The target was a bacterial SRPBCC domain-containing protein.

Target sequence: MFAAIATPKGLDAWWTMHSSGAAQTDAVWQLGFGPEYNWHATITICEPNRAIEWTLTDAMEDWLQTRVGFRLAEAEGVTTVEFYHRGWAEPSKHFCISSYCWATYLRLLKRYVERGEVVSYTARDEA

Starting antibody Fv, with heavy (HC) and light (LC) chains each numbered sequentially: VH: EVQLVQSGAEVKKPGASVKVSCKASGYTFTNFYIHWVRQAPGQGLEWMGRILKGNSNTNYAQKFQGRVTMTRDTSISTAYMELSRLRSDDTAVYYCARGNLQYWGQGTLVTVSS VL: QSVLTQPPSVSEAPRQRVTISCSGSSSNIGGVSVHWYQQLPGKAPKLLIYYNDEQAAGVSDRFSGSKSGTSASLAISGLQSEDEADYYCAAQDYKTYSIVFGGGTKLTVL

Backbone model:
Amino acid sequence: MFAAIATPKGLDAWWTMHSSGAAQTDAVWQLGFGPEYNWHATITICEPNRAIEWTLTDAMEDWLQTRVGFRLAEAEGVTTVEFYHRGWAEPSKHFCISSYCWATYLRLLKRYVERGEVVSYTARDEA
Amino acid sequence: EVQLVQSGAEVKKPGASVKVSCKASGYTFTNFYIHWVRQAPGQGLEWMGRILKGNSNTNYAQKFQGRVTMTRDTSISTAYMELSRLRSDDTAVYYCARGNLQYWGQGTLVTVSS
Amino acid sequence: QSVLTQPPSVSEAPRQRVTISCSGSSSNIGGVSVHWYQQLPGKAPKLLIYYNDEQAAGVSDRFSGSKSGTSASLAISGLQSEDEADYYCAAQDYKTYSIVFGGGTKLTVL
Repeated sequence: MFAAIATPKGLDAWWTMHSSGAAQTDAVWQLGFGPEYNWHATITICEPNRAIEWTLTDAMEDWLQTRVGFRLAEAEGVTTVEFYHRGWAEPSKHFCISSYCWATYLRLLKRYVERGEVVSYTARDEA
Repeated sequence: EVQLVQSGAEVKKPGASVKVSCKASGYTFTNFYIHWVRQAPGQGLEWMGRILKGNSNTNYAQKFQGRVTMTRDTSISTAYMELSRLRSDDTAVYYCARGNLQYWGQGTLVTVSS
Repeated sequence: QSVLTQPPSVSEAPRQRVTISCSGSSSNIGGVSVHWYQQLPGKAPKLLIYYNDEQAAGVSDRFSGSKSGTSASLAISGLQSEDEADYYCAAQDYKTYSIVFGGGTKLTVL
């Protein structure tokens, strides 16, 4: 699970088209979503196998300085994955659309981690 | 389709300023950076800076800091690049480009001569 | 001042293959993705390759990109006279968001 959310190969399997970076606090990441979207984020939390958080430093305006993160907890052979995207200035229309998109991508993450399925980038947005 | 249409060629004297416009088509114009890249005759490409929305979302190349101002007027889908205190070595074709340099304008030749 | 180094020119016969190199350092190509642009005479640049090896829309599969360590390459197979152009690599500095271009490579098809 942690590799799927904390490595470029992992993110590229369910979320980004292309990414680069290291899972280290203060590391800068490239988050690419196609030829027009080359965003950047800084790792603000990294606890190996337990938590990772990006702060968006270069993105569309309402994503700037928002935080995307995961926390993992394991109990009785079950891993619980908590996801959040916090720090929005207001609950805009784009906030609602992004929340819907996250549900779709998190399902792709589950398919990747549990079955090794990689849906091609262009097919991921089937909504 | 995405199109970027720039203002026409300009001839300026040293010490003057120039303001080049770049009109973008497309519904999501404000969601993309507009970059400015110049090319002197016979030379390579040189990035000048970018703007997302208003002056608070700009990044300028250090070489142009203090001489360049990038702005946008969202009501007419137009970005602007103004370069002040012009010198003869500012003679170049100035391009605007959208996104991560995927769509480019046709270029605007600015000639600085006395 | 380019920190990305390209050969000033390359040439090759029609239908052959040519490669164009782009050399950098661990602080640029080593840590970021590389994009490639074609500029035909008198025209604006056109995106060919992004994210090291992804072809832009409408770009022939004769164009391919690769990256290894601090170096990147653009390969053009099946050379045609219309491929005569200047080719630029580019990388973005994540701290300043500045884009750095290589010096450009002029391709001549013999």

All structures and outcomes here were computed by prediction, and none was measured in an assay.

## Mutant 1

HC L52F+N57E was combined with LC Y50Q. In CDR-H2, HC L52 lay against target M60 and E61, and HC N57 grazed target L64. The framework residue LC Y50 covered target M17, G34 and P35. Predicted affinity decreased relative to the starting design, which remained the template. The mutant could not be placed reliably on the target, so no particular contact explained the loss.

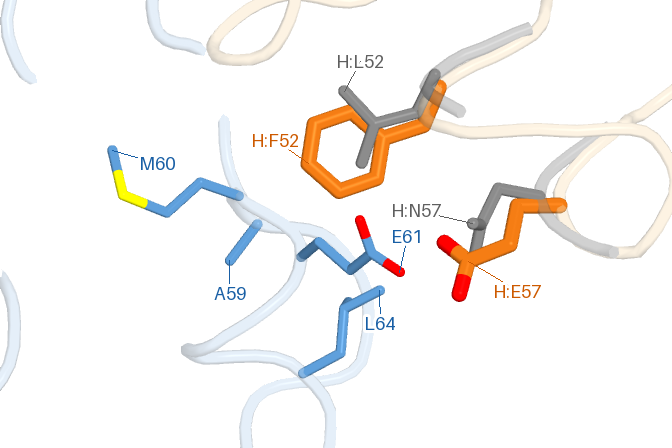
HC L52F+N57E laid onto the template's pose near target M60, E61 and L64, with old side chains gray, new ones orange and target residues blue. Only one of the repeated predictions is pictured each time, with dashes for its possible hydrogen bonds; a bond that most other predictions lack is treated as absent in the text.

## Mutant 2

LC Y50H+Y94L replaced the tyrosine over target M17, G34 and P35, and a CDR-L3 tyrosine resting on target V28 and H40. After these substitutions, the antibody was expected to bind more loosely than the template. Its pose was uncertain, but either smaller side chain may have covered less nonpolar surface.

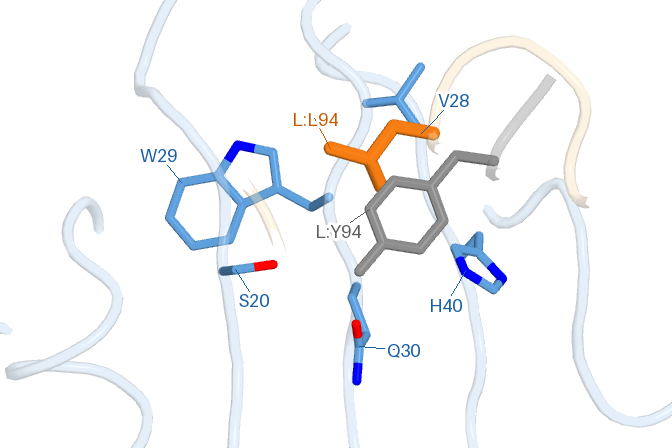
LC Y94L beside target V28, Q30 and H40.

## Mutant 3

HC Y33R+R50K altered the partners of target D58, which formed a hydrogen bond with HC Y33 and a salt bridge with HC R50. Predicted binding was judged worse than the template's, and no dependable pose emerged. Both new residues were positive, suggesting that this aspartate needed suitable geometry as well as opposite charge.

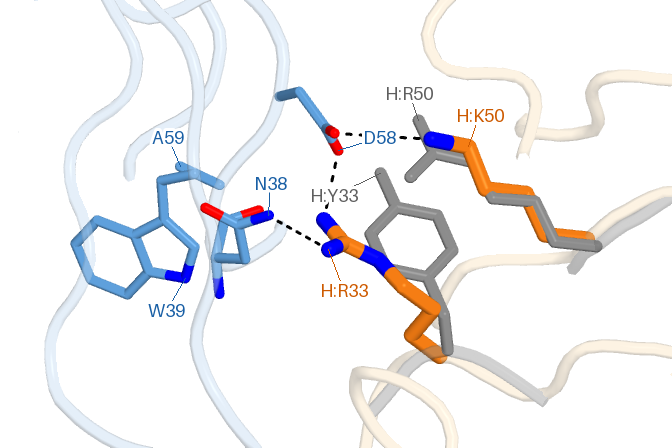
HC Y33R+R50K near target N38, W39 and D58.

## Mutant 4

LC Y94F removed the hydroxyl from the ring touching target V28 and H40. Computed affinity stayed about level, and the template was kept. The phenylalanine still met target V28, though no longer H40, so the hydroxyl appeared to contribute little.

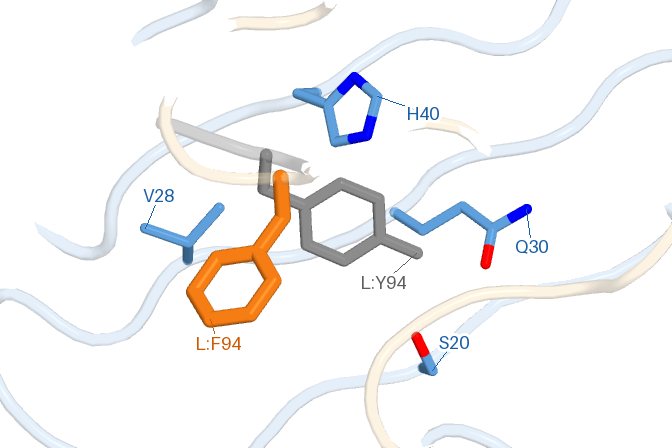
LC Y94F with target V28, Q30 and H40.

## Mutant 5

HC R50Y+Y103F was joined with LC S33I. HC R50 paired with target D58, HC Y103 touched target E36, and LC S33 lay against target H18 while hydrogen bonding to Q30. The mutant's predicted affinity fell below the template's. Its placement was unresolved, although tyrosine could not supply the salt bridge, nor isoleucine a side-chain hydrogen bond, and either loss might have mattered.

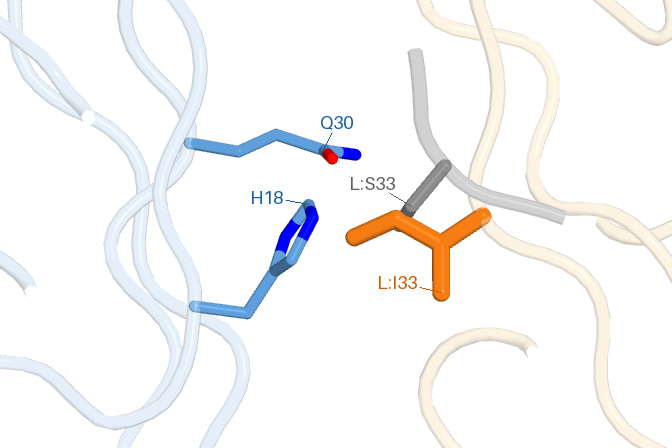
LC S33I next to target H18 and Q30.

## Mutant 6

LC Y50D+Y94H exchanged the tyrosine on target M17, G34 and P35 and the one on target V28 and H40. The resulting antibody was predicted to bind more loosely than the template. No trustworthy contacts could be assigned, but a short, charged aspartate was probably a poor match for a methionine and proline surface.

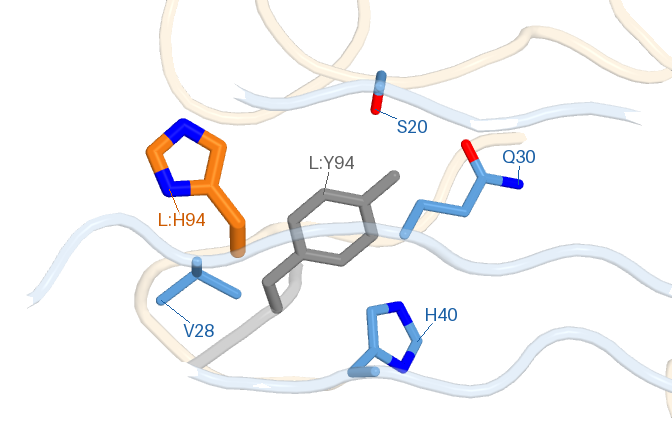
LC Y94H laid onto the template's pose near target V28, Q30 and H40.

## Mutant 7

HC Y33A+L52I+G99S changed each heavy-chain CDR. HC Y33 hydrogen bonded to target D58, HC L52 contacted target M60 and E61, and HC G99 only brushed target E36. Against the template, modelled binding was judged worse. The binding geometry remained unclear, leaving the loss of the tyrosine's ring and hydroxyl as just one possible cause.

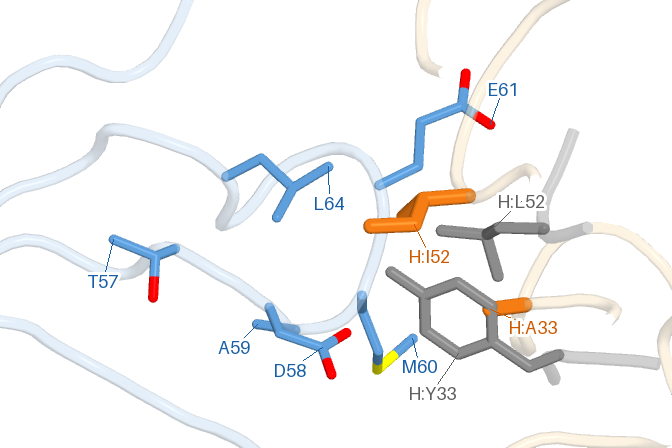
HC Y33A+L52I near target D58, M60 and E61.

## Mutant 8

HC F32Y+Q102V changed a CDR-H1 ring lying on target E36 and Y37 and a CDR-H3 glutamine touching target P35 and E36. Computed affinity went up, and this mutant became the template.

Both positions kept their packing partners, and HC Y32 added a hydrogen bond to target Y37. That bond may have helped, as may a compact, nonpolar valine beside the proline, but the effects were not separated.

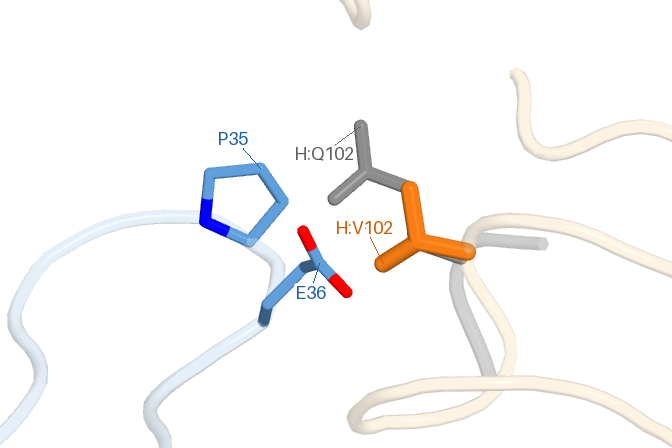
HC Q102V against target P35 and E36.

## Mutant 9

HC Y33A+L52I was paired with LC Q92L. In the new template, HC Y33 only skimmed target D58 and A59, HC L52 met target M60 and E61, and LC Q92 touched target H40. Predicted affinity decreased sharply.

No reliable pose was available to explain this. The heavy-chain pair shared with mutant 7 was a plausible liability, but the larger drop could not be assigned to LC Q92L, because the template and HC position 99 also differed.

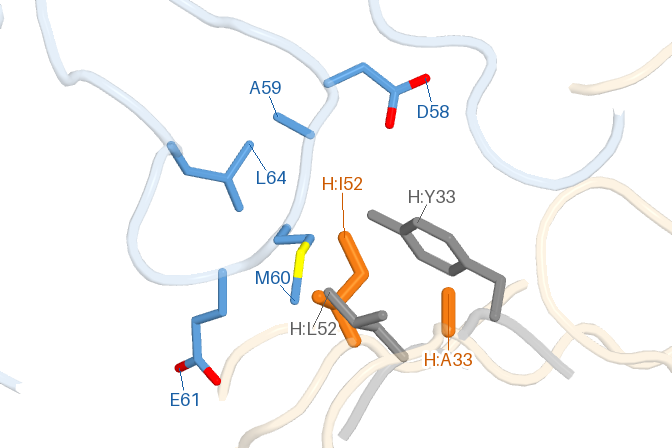
HC Y33A+L52I with target D58, A59, M60 and E61.

## Mutant 10

HC G54S accompanied LC V32F+E54Q. HC G54 had no stable target contact, LC V32 in CDR-L1 grazed target Q30, and LC E54 in CDR-L2 rested on target M17. After these substitutions, the antibody was expected to bind more tightly, and it became the template.

LC F32 reached target V28, Q30 and H40, while LC Q54 stayed on target M17 and HC S54 still lacked a steady partner. Hydrogen bonds appeared from HC N57 to target E61 and from the LC S33 backbone to target Q30, although LC Y97 lost its contacts with target T57 and D58. The larger ring plausibly filled unused space, but no substitution could be credited alone.

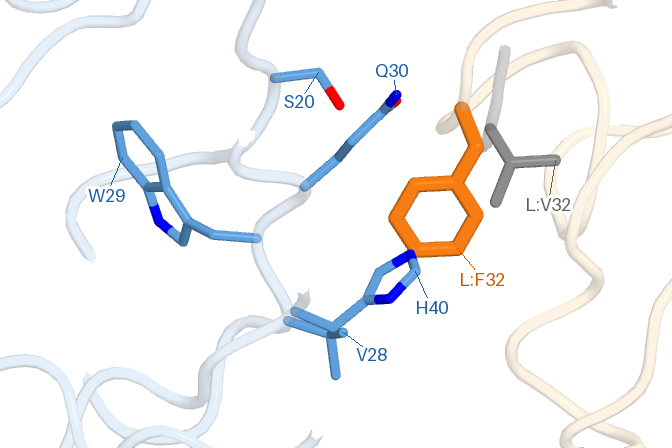
LC V32F among target V28, Q30 and H40.

## Mutant 11

HC R98W replaced a CDR-H3 arginine that formed a salt bridge with target E36. Predicted binding was judged better than the template's, and the substitution was carried forward.

The tryptophan lay against target E36 and Y37. HC Y32 gained packing with target W39 and M60 and a hydrogen bond to the backbone of target N38, while HC Y103 left target E36. The broad indole and the accompanying rearrangement apparently outweighed the salt bridge, an interaction often offset by the cost of removing water from its charges.

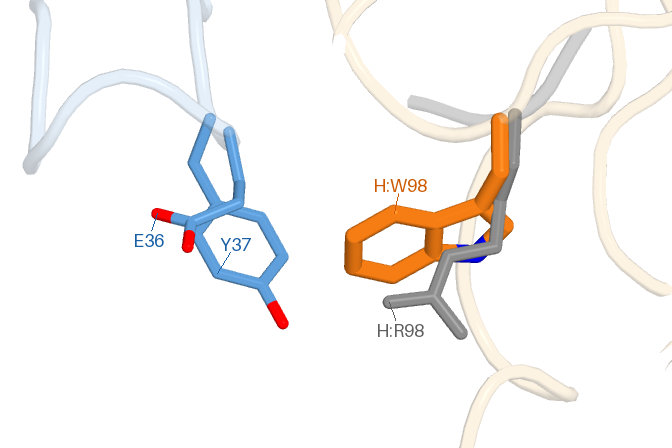
HC R98W beside target E36 and Y37.

## Mutant 12

LC Y50L changed only the framework tyrosine, which now covered target M17 and P35. Computed affinity dropped far below the template's.

Leucine retained target P35 but lost M17. HC Y32 gave up target N38, W39 and M60, and both it and HC Y103 returned to target E36. The tyrosine therefore seemed to span a patch that smaller residues could not, perhaps also steadying the heavy chain's position. This agreed with the earlier mutants carrying glutamine, histidine or aspartate here.

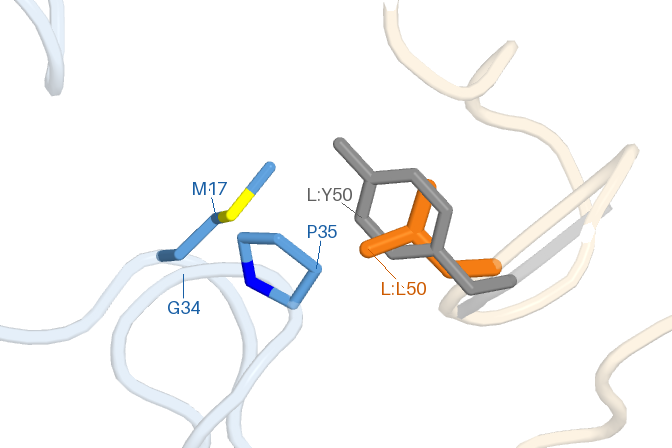
LC Y50L with target M17, G34 and P35.

## Mutant 13

LC Q55R introduced a positive charge at a CDR-L2 position with no persistent target contact. Predicted affinity was roughly maintained, and the template stayed unchanged. The arginine also found no steady partner, which probably explained its small effect.

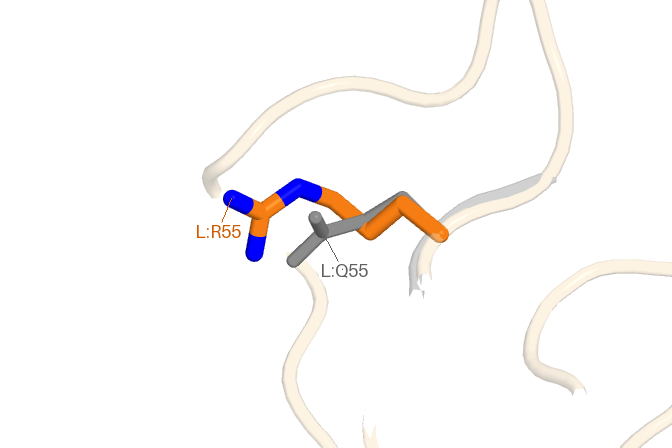
LC Q55R, with no target residue near enough to be drawn.

## Mutant 14

HC N31L+Y32Q was combined with LC Q54S. HC N31 touched target M60, and LC Q54 touched target M17. HC Y32 sat among target Y37, W39, A59 and M60, hydrogen bonding to the N38 backbone. The mutant was expected to bind more loosely than the template.

HC L31 shifted to target E61, HC Q32 packed and hydrogen bonded only with target Y37, and LC S54 scarcely reached target M17. HC Y33 lost its hydrogen bond to target D58 and HC K53 its hold on target E61, although HC Y103 regained target E36. Losing the well-surrounded ring was a likely contributor, though it was not tested alone.

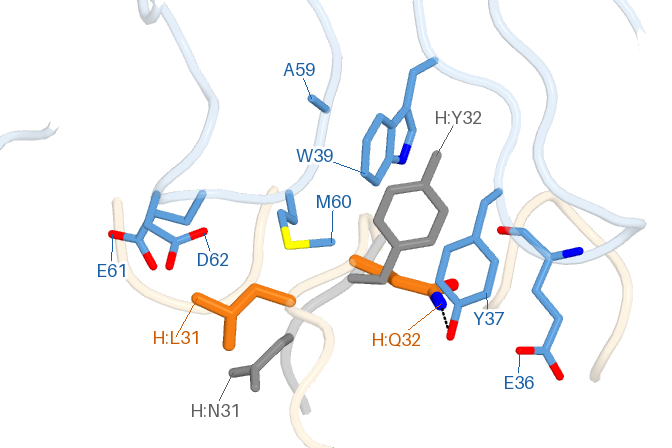
HC N31L+Y32Q near target Y37, W39, M60 and E61.

## Mutant 15

LC F32Y added a hydroxyl to the ring contacting target V28, Q30 and H40. Its modelled binding was judged worse than the template's. The tyrosine kept those partners, but neighboring LC S33 lost its packing against target H18. The contacts offered only a partial explanation: the hydroxyl may have nudged the loop or been costly to bury.

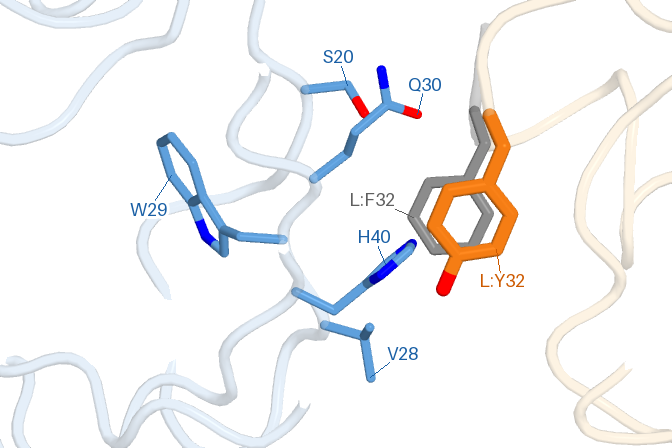
LC F32Y beside target V28, Q30 and H40.

## The final design and the target's preferences

The best design was mutant 11, carrying HC F32Y+G54S+R98W+Q102V and LC V32F+E54Q. Its predicted binding was far better than the starting design's, and its interface was modelled with moderate confidence.

Final sequence: VH: EVQLVQSGAEVKKPGASVKVSCKASGYTFTNYYIHWVRQAPGQGLEWMGRILKSNSNTNYAQKFQGRVTMTRDTSISTAYMELSRLRSDDTAVYYCAWGNLVYWGQGTLVTVSS VL: QSVLTQPPSVSEAPRQRVTISCSGSSSNIGGFSVHWYQQLPGKAPKLLIYYNDQQAAGVSDRFSGSKSGTSASLAISGLQSEDEADYYCAAQDYKTYSIVFGGGTKLTVL

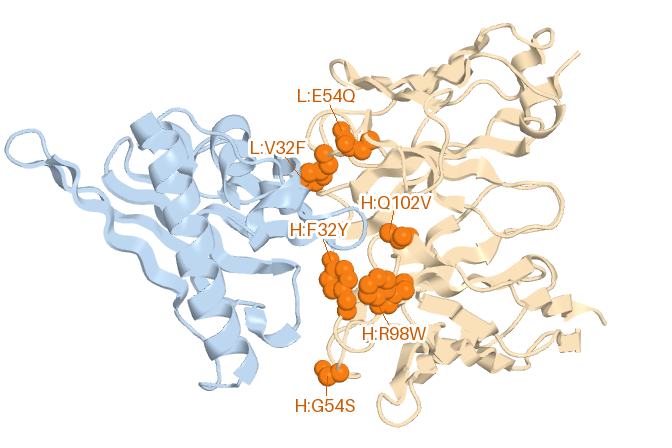
The whole final complex, with the target pale blue, the antibody pale orange and side chains differing from the start as orange spheres.

The predictions favored aromatic side chains at the main packing sites. Single substitutions supported tryptophan at HC 98 against target E36 and Y37, tyrosine at LC 50 across target M17 and P35, and phenylalanine over tyrosine at LC 32 against target V28, Q30 and H40. Support for HC Y32, HC V102 and LC Q54 came only from combined changes. LC Y51 hydrogen bonded to the target backbone at F33, G34 and Y37, but was never varied.

Polar partners met the target's acidic side chains at D58 and E61: HC Y33 and R50 engaged the former, and HC S54 and N57 hydrogen bonded to the latter in the final model, with HC L52 packed alongside. The predictions favored keeping this group, along with LC S33 at target Q30, and tolerated LC Y94F and Q55R without gain. They disfavored shrinking LC Y50, adding a hydroxyl to LC F32, and combinations that removed the ring of HC Y32 or Y33.